Biochemist: The target is an N-acetyltransferase domain-containing protein from Gammaproteobacteria.

Target sequence: MYAKEPRTEREFARYFALRWQVLRAPWNQPPGSERDEYESGAFHIMVEDNSGNTIGVGRLHRKTTSLAQVRYMAIAEAWRNQGIGTLILQQLEQQAHHWSIAKVVLNARTDVVEFYRRRGYQVSGKGETLFGSIAHVTMEKVLSARSSTSD

Starting binder sequence: MSEEEKELEEFIKKQAKENPDAEFRLRFAFNLFKEAGKRKGKSKRTSIRLRKKLVKLYENDEEFRRELRNFDYDDFGSKEAEEIFKALVKKLK

Computed backbone of the complex, before any changes:
């Protein structure tokens, strides 16, 4: 298995298909719900097995010149807990360094907080209570040793 | 498609013209209600009733409109989607 950027139309189709399959299809969400306005400017990572099947995906996009967000982390069910999420996250963080990003943020369900914590993320504040009931957390990782006071 | 379902569909289309993001968010919530009903063997009437209540809340509560339009969680297809469904049902009681 290995990580790469999708480049061809076919690779992007497989990339978005896995994202939809994992994150949207279980609740029959509408077509296009797996995308947002950041896609064209984002950095995309896909992981393929030795047969060329897409088994993991993730995205990094800039929010500001120094802040980027991870979204749309999705791993095929049969391949979970095999280090694919770590491989993707490492590639996204490498790109964040290339972009001179100081901090990477993400929103996490409670049951995946530990995965990100083990990879150097920490809860950065209370997530909003959605619809009066749902706790969600924002997590962050500082990539630079500089003590920047910007933002 | 029932007449009530046609009215719900027209509501979504009307909101989409006024706010392009509203269509996705309303369809997300509608699909949660429909899928939950299917999983539990409920009739279409249960999900139609919840969808109508959601429309009424959406029309009358600016804070709910903002919350529904602006939440941005990646994992709509997991336990989180089920928790969102339960939270919406509780809010619509």
């Amino acid at each position: 298995m290995y990580a790469k950027e999708p480049r061809t139309e076919r690779e992007f189709a497989r990339y978005f298909a896995l994202r939809w399959q994992v994150l949207r299809a279980p609740w029959n969400q509408p077509p296009g719900s797996e995308r947002d306005e950041y896609e064209s400017g984002a950095f995309h990572i896909m992981v393929e097995d030795n047969s060329g099947n897409t088994i993991g995906v993730g995205r990094l996009h800039r929010k500001t010149t120094s802040l980027a967000q991870v979204r749309y982390m999705a791993i095929a069910e049969a391949w979970r807990n095999q280090g694919i999420g770590t491989l993707i996250l490492q590639q996204l963080e490498q790109q964040a360094h290339h972009w001179s990003i100081a901090k990477v943020v993400l929103n996490a369900r409670t049951d995946v907080v530990e995965f990100y914590r083990r990879r150097g993320y920490q809860v950065s504040g209370k997530g909003e209570t959605l619809f009066g009931s749902i706790a969600h957390v924002t997590m962050e990782k500082v990539l630079s040793a500089r003590s920047s006071t910007s933002d | 498609m029932s007449e009530e379902e046609k009215e719900l569909e027209e509501f979504i289309k009307k909101q989409a013209k006024e706010n392009p993001d509203a269509e996705f968010r309303l369809r997300f919530a509608f699909n949660l209600f429909k899928e939950a009903g299917k999983r539990k063997g409920k009739s279409k009437r249960t999900s139609i009733r919840l969808r109508k209540k959601l429309v009424k809340l959406y029309e009358n509560d600016e804070e709910f409109r903002r919350e529904l339009r602006n939440f941005d969680y990646d994992d709509f297809g997991s336990k989180e989607a089920e928790e969102i469904f339960k939270a919406l049902v509780k809010k619509l009681k």

Structural biologist: Every structure and binding effect here is predicted by computation, not measured.

Biochemist: Take K14E with Y73M. The binder's helical Lys14 has no steady target contact, while its loop residue Tyr73 rests against the target's Leu130 and His136. Should this variant bind worse than the starting design?

Structural biologist: No, it is predicted to bind about the same, so the start remains our baseline. Glu14 makes no steady contact either. Met73 gives up the ring's packing, and its backbone hydrogen-bonds to the target's Arg24. The gains and losses may roughly cancel.

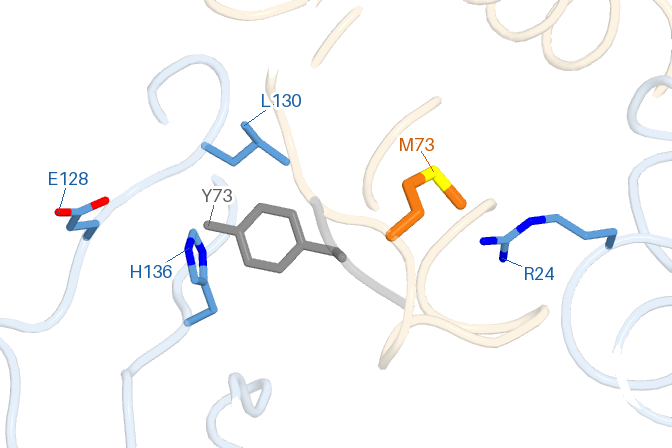
Y73M near target Arg24, Leu130 and His136, with the old side chain gray, the new one orange and target residues blue. Here and below, any dashes link polar atoms that lie close in one sampled model; the description keeps to bonds found in a majority of the models.

Biochemist: Suppose we introduce G77A and S78P. The binder's Gly77 shares a backbone hydrogen bond with target Leu23, and Ser78, starting the next helix, grazes target Trp27 and Arg109. What happens?

Structural biologist: Binding would likely improve, and this becomes the baseline. Both new residues only brush the target, but the binder shifts: its Phe28 reaches target Trp27 as its Leu32 loses touch. Alanine and proline restrict the backbone, so they may stiffen the junction of loop and helix.

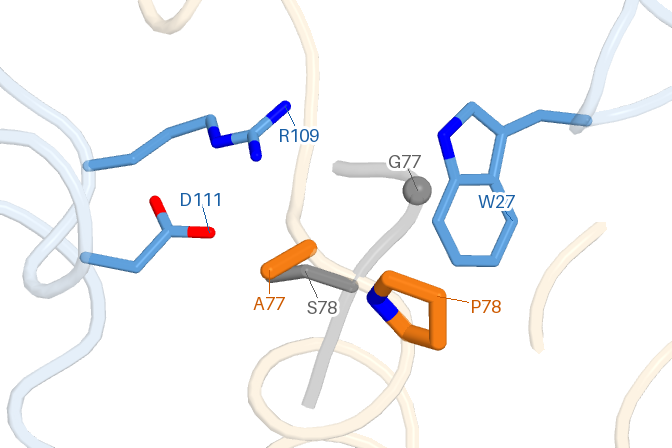
G77A and S78P near target Trp27, Arg109 and Asp111, with the old binder laid onto the new pose.

Biochemist: In that pose, the binder's Tyr73 lies against target Asn107, Ala135 and His136, and its helical Leu88 against Phe131. Does Y73A with L88F retain, exceed or fall short of the baseline?

Structural biologist: It falls far short in the prediction, with no reliable placement on the target. Alanine may leave a gap, or phenylalanine may crowd the target's Phe131.

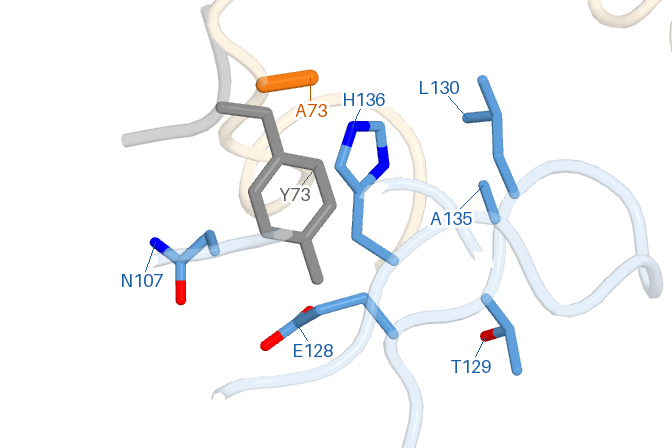
Y73A near target Asn107, Ala135 and His136.

Biochemist: On the binder's last helix, Ile84 contacts target Leu130, Phe131 and Ala135, and Ala87 contacts Phe131. I claim I84Y with A87G binds better. Agree?

Structural biologist: Disagree; predicted binding is much worse, and the pose is uncertain. Tyrosine may be too bulky for this hydrophobic patch, while glycine removes a methyl group and tends to loosen helices.

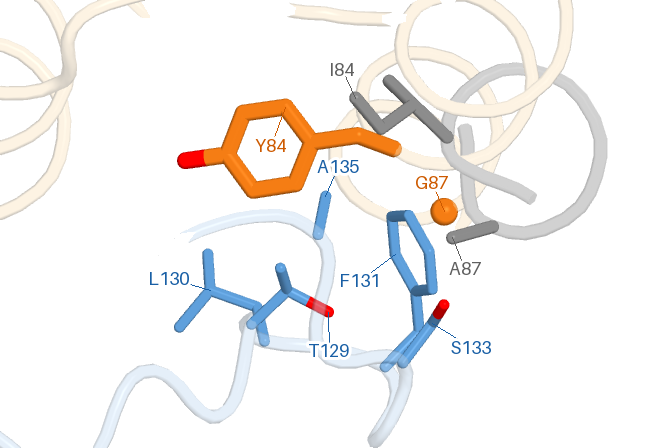
I84Y and A87G near target Leu130, Phe131 and Ala135.

Biochemist: In the binder's loop, Asp74 forms a salt bridge with target Arg71 and hydrogen bonds with Arg24 and Tyr72. Phe76 nestles among target Trp27, Leu130, Ala135 and His136. Is binding worse after D74G and F76P?

Structural biologist: Yes, far worse by prediction, with no dependable pose. The pair removes a charge and a large hydrophobic side chain, and probably reshapes the loop too.

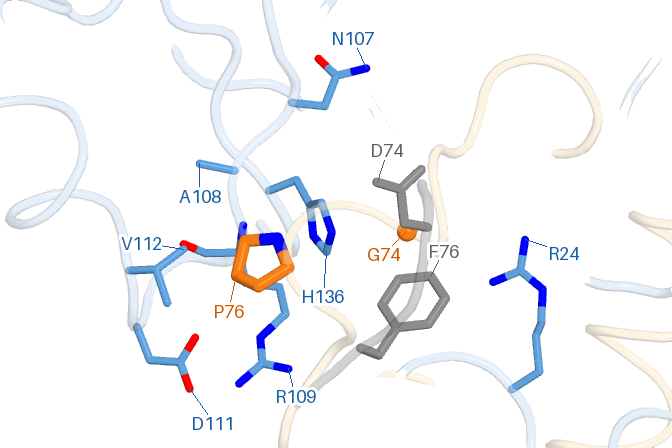
D74G and F76P near target Arg24, Arg109 and His136, with the variant laid onto the earlier pose.

Biochemist: Could F71G with I84K weaken the interaction? The binder's loop residue Phe71 touches target Leu130, which Ile84 also contacts along with Phe131.

Structural biologist: Yes, it likely weakens it greatly, and no clear pose emerges. Deleting a ring and introducing a charge both seem poorly suited to that greasy surface.

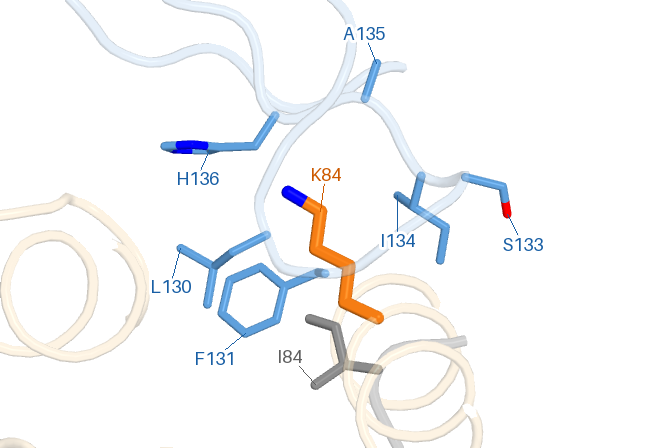
I84K near target Leu130, Phe131 and Ala135.

Biochemist: The binder's helical Glu67 lies against target Leu130 and Phe131, hydrogen-bonding to the latter's backbone, and Tyr73 still meets Asn107 and His136. Should E67K with Y73F bind worse than the baseline?

Structural biologist: Yes, it is expected to be much worse, without a trustworthy pose. Lysine cannot accept a hydrogen bond as glutamate does, which may matter, though the lost tyrosine hydroxyl could contribute.

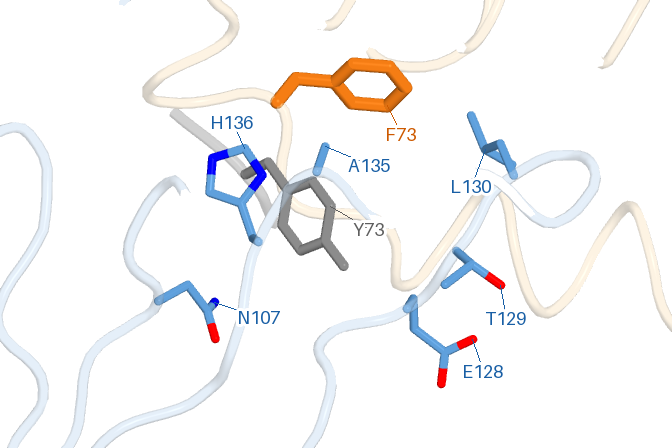
Y73F near target Asn107, Ala135 and His136.

Biochemist: Suppose we make F71V and D72P. The binder's Phe71 leans on target Leu130, and its Asp72 hydrogen-bonds to target Gln69, Asn107 and, through its backbone, Arg71. What follows?

Structural biologist: Binding would probably weaken sharply, and the placement is unresolved. Proline lacks both the carboxylate and the backbone NH, while valine may not reach as far as the ring.

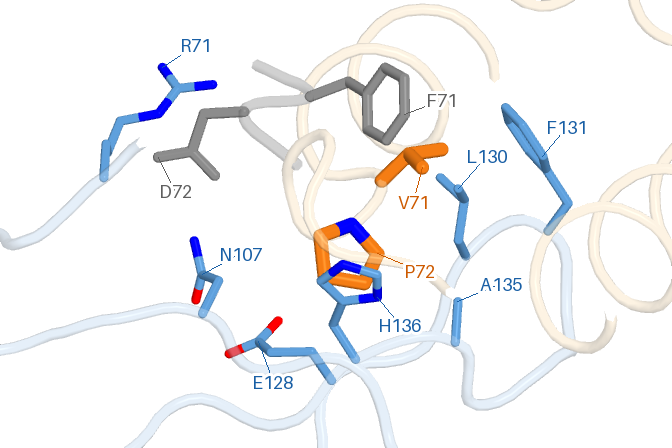
F71V and D72P near target Arg71, Asn107 and Leu130, with the variant laid onto the earlier pose.

Biochemist: On separate binder helices, Phe24 contacts target Arg24 and Ala81 contacts target Trp27. How does F24Y with A81E compare with the baseline?

Structural biologist: It is predicted to fall well short, with no convincing pose. A larger, charged residue may fit badly against the tryptophan, though the added hydroxyl cannot be excluded as a cause.

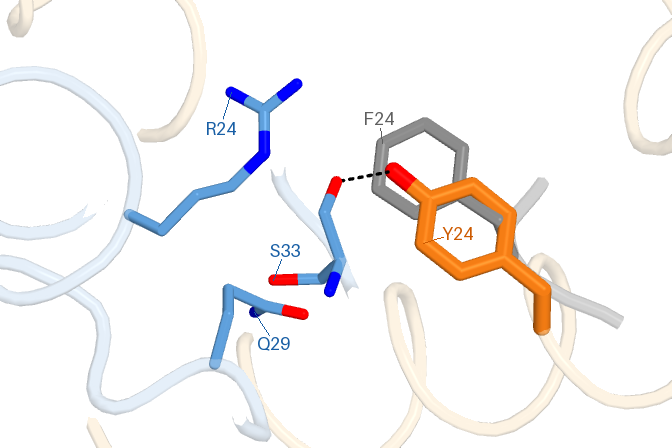
F24Y near target Arg24, Gln29 and Ser33.

Biochemist: The binder's Ala77 skims target Trp27, Arg109 and Asp111, and Ala81 sits against Trp27. My claim is that A77L with A81N binds better.

Structural biologist: I disagree; modelled binding is far worse, and the pose is unreliable. Both mutations enlarge small residues, so space beside the target's Trp27 may be tight.

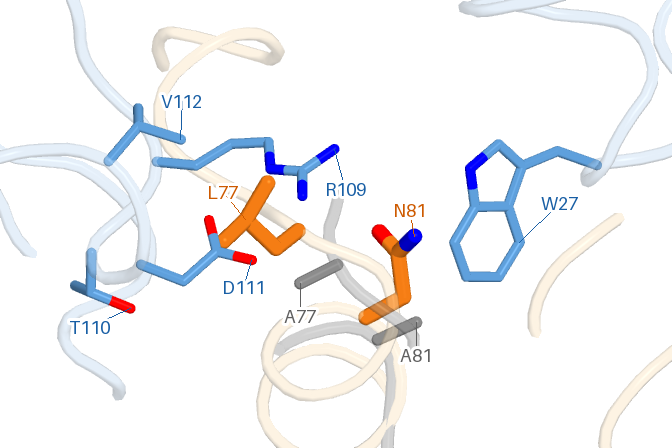
A77L and A81N near target Trp27, Arg109 and Asp111, with the variant laid onto the earlier pose.

Biochemist: Is binding worse after E67N and D74M? The binder's Glu67 bonds to the backbone of target Phe131, and Asp74 pairs with target Arg71.

Structural biologist: Yes, the prediction is much worse and leaves the placement unsettled. Methionine cannot form that salt bridge, and asparagine may be too short to replace glutamate.

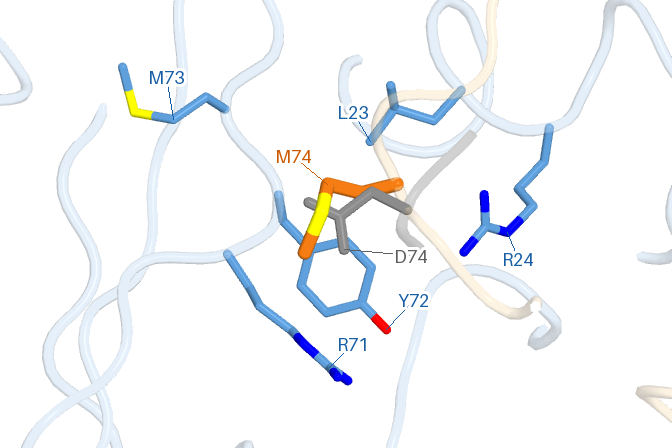
D74M near target Arg24, Arg71 and Tyr72.

Biochemist: Could D75I with F76L weaken binding? The binder's Asp75 forms a salt bridge with target Arg109 and touches Leu23 and His136, while Phe76 contacts Trp27 and Ala135, among others.

Structural biologist: Yes, it likely weakens it, though less drastically, and the pose is again doubtful. Losing the charge facing the target's Arg109 is a plausible cause, but leucine's effect cannot be separated.

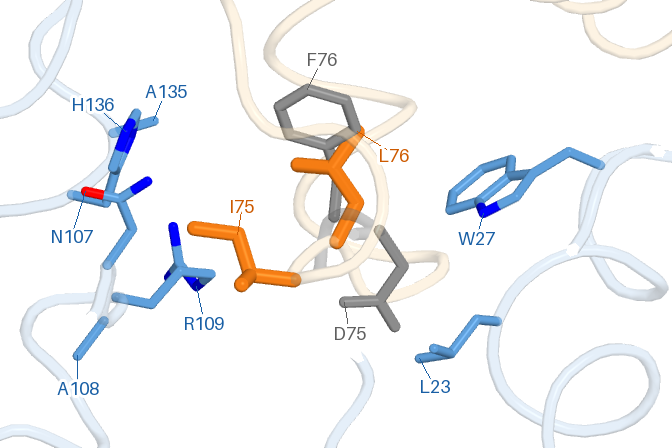
D75I and F76L near target Trp27, Arg109 and His136.

Biochemist: On the binder's second helix, Phe24 rests on target Arg24, and Glu35 just reaches target Asn28. Should F24V with E35N bind worse?

Structural biologist: No, it should bind better by prediction, and it becomes the baseline. Val24's backbone hydrogen-bonds to target Gln29, while Asn35 has no steady contact. The binder's Glu23 and Asn31 now meet target Pro30 and Trp27, so the smaller side chains may let this helix settle against the target's loop.

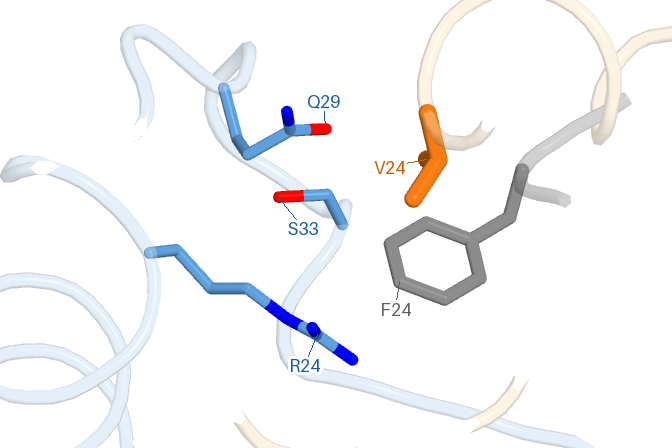
F24V near target Arg24, Gln29 and Ser33.

Biochemist: Suppose we add Y73M and F76V. The binder's Tyr73 now has a backbone hydrogen bond to target Arg24, and Phe76 contacts Trp27, Ala135 and His136. What happens?

Structural biologist: Binding would likely improve greatly, giving a new baseline. Met73 hardly touches the target, and Val76 keeps Trp27 and Ala135. The binder's Lys34 and Asn35 gain hydrogen bonds to the backbone of target Pro26, although some packing on Phe131 goes. Shedding two rings may let the binder seat better. Y73M appeared in a neutral variant earlier, but the different background prevents crediting valine alone.

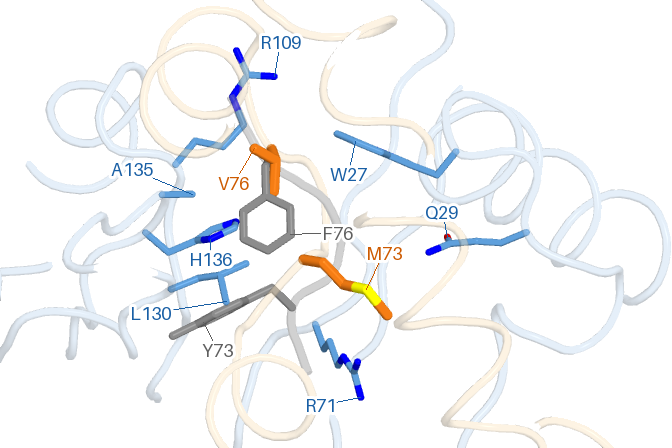
Y73M and F76V near target Trp27, Ala135 and His136.

Biochemist: The binder's Asp75 still pairs with target Arg109, and Val76 contacts Trp27 and Ala135. Does D75G with V76E match, beat or trail the baseline?

Structural biologist: It trails far behind in the prediction, with no secure pose. Moving the acid one position along probably sacrifices the salt bridge and puts charge against nonpolar neighbours.

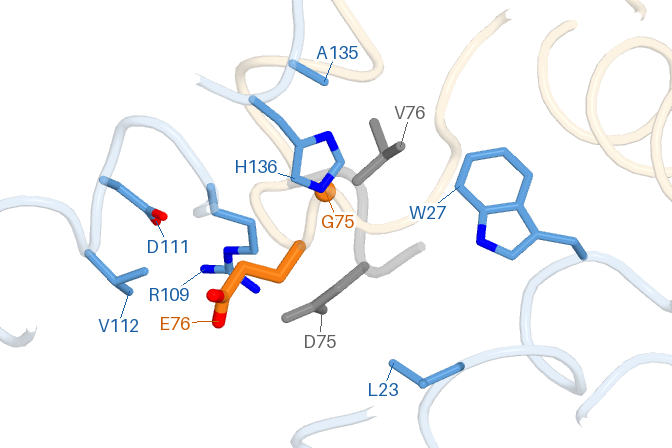
D75G and V76E near target Trp27, Arg109 and Ala135, with the variant laid onto the earlier pose.

Biochemist: The binder's Arg27 lies along target Asn28 and Gln29, and Lys34 bonds to the backbone of Pro26. I claim R27S with K34Y binds better.

Structural biologist: Disagree; it is computed to bind much worse. Ser27 only grazes target Gln29, Tyr34 finds no steady partner, and the binder's Val24 and Asn35 lose contacts. Despite gains at target His136, the helix seems to need those long, flexible side chains, or at least one.

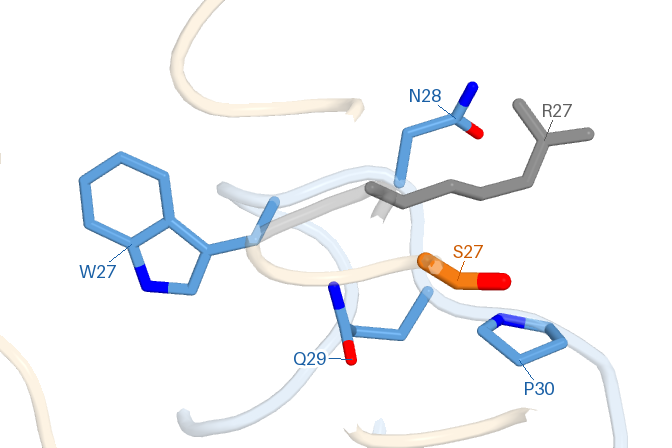
R27S near target Asn28 and Gln29.

Biochemist: Is binding worse after F28Y and E67D? The binder's Phe28 meets target Trp27, and Glu67 bonds to the backbone of target Phe131.

Structural biologist: Yes, predicted binding is far worse. Yet both contacts survive, and Asp67 adds packing on target Leu130 and Phe131. The binder's Val24 and Lys34 lose some interactions, but the contacts do not readily explain so large a drop.

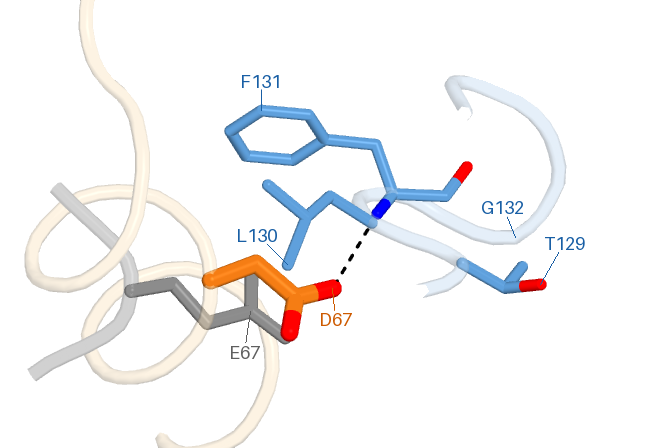
E67D near target Leu130 and Phe131.

Biochemist: Could L32W with E83Y weaken the interaction? The binder's Leu32 presses on target Trp27, while Glu83, on another helix, brushes target Ser133.

Structural biologist: Yes, it likely weakens it severely, and no credible pose remains. Tryptophan may overfill the space that leucine occupies, though the new tyrosine could also interfere.

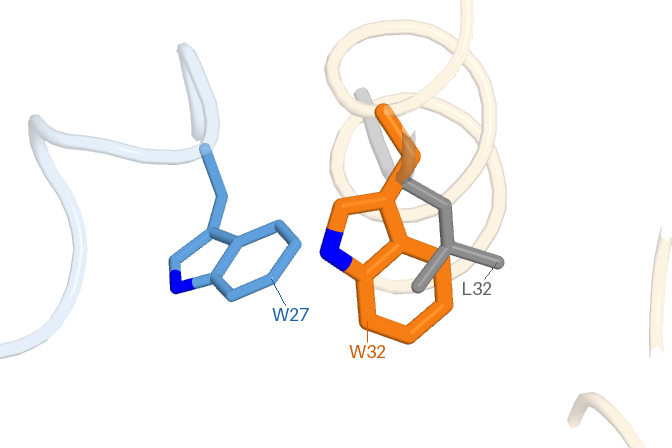
L32W near target Trp27, with the variant laid onto the earlier pose.

Biochemist: Which design is best overall?

Structural biologist: The one carrying F24V, E35N, Y73M, F76V, G77A and S78P. It is predicted to bind far better than the start, with a confidently modelled interface.

Final binder sequence: MSEEEKELEEFIKKQAKENPDAEVRLRFAFNLFKNAGKRKGKSKRTSIRLRKKLVKLYENDEEFRRELRNFDMDDVAPKEAEEIFKALVKKLK

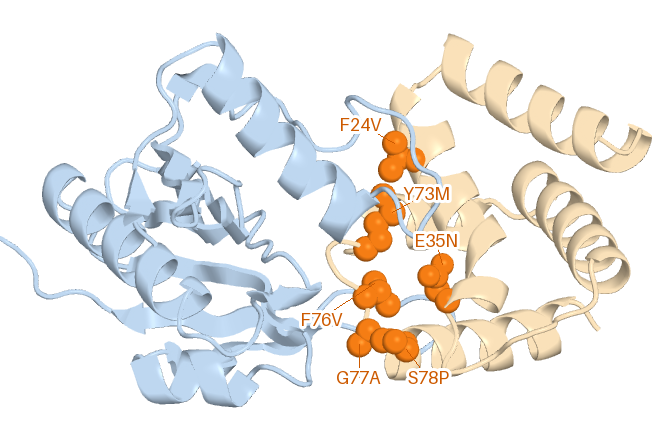
The final complex, with the target pale blue, the binder pale orange and side chains that differ from the start as orange spheres.

Biochemist: What does this target want from a binder?

Structural biologist: The predictions favor two hydrophobic contact areas with an acidic loop between them. The binder's Phe28, Leu32 and Val76 surround target Trp27, while its Phe64, Phe71, Ile84, Ala87 and Leu88 cover target Leu130 and Phe131. In the loop, Asp72 hydrogen-bonds to target Asn107, Asp74 pairs with target Arg24 and Arg71, and Asp75 with Arg109. The binder's Asn31, Lys34, Asn35 and Glu67 bond to exposed target backbone.

The predictions also favor valine at binder positions 24 and 76, methionine at 73, proline at 78, and alanine at 77 and 81. They argue against removing the loop's acids, putting charge on the hydrophobic patches, or adding bulk beside target Trp27 and Phe131. Since every variant changes two residues, these preferences are inferences from pairs.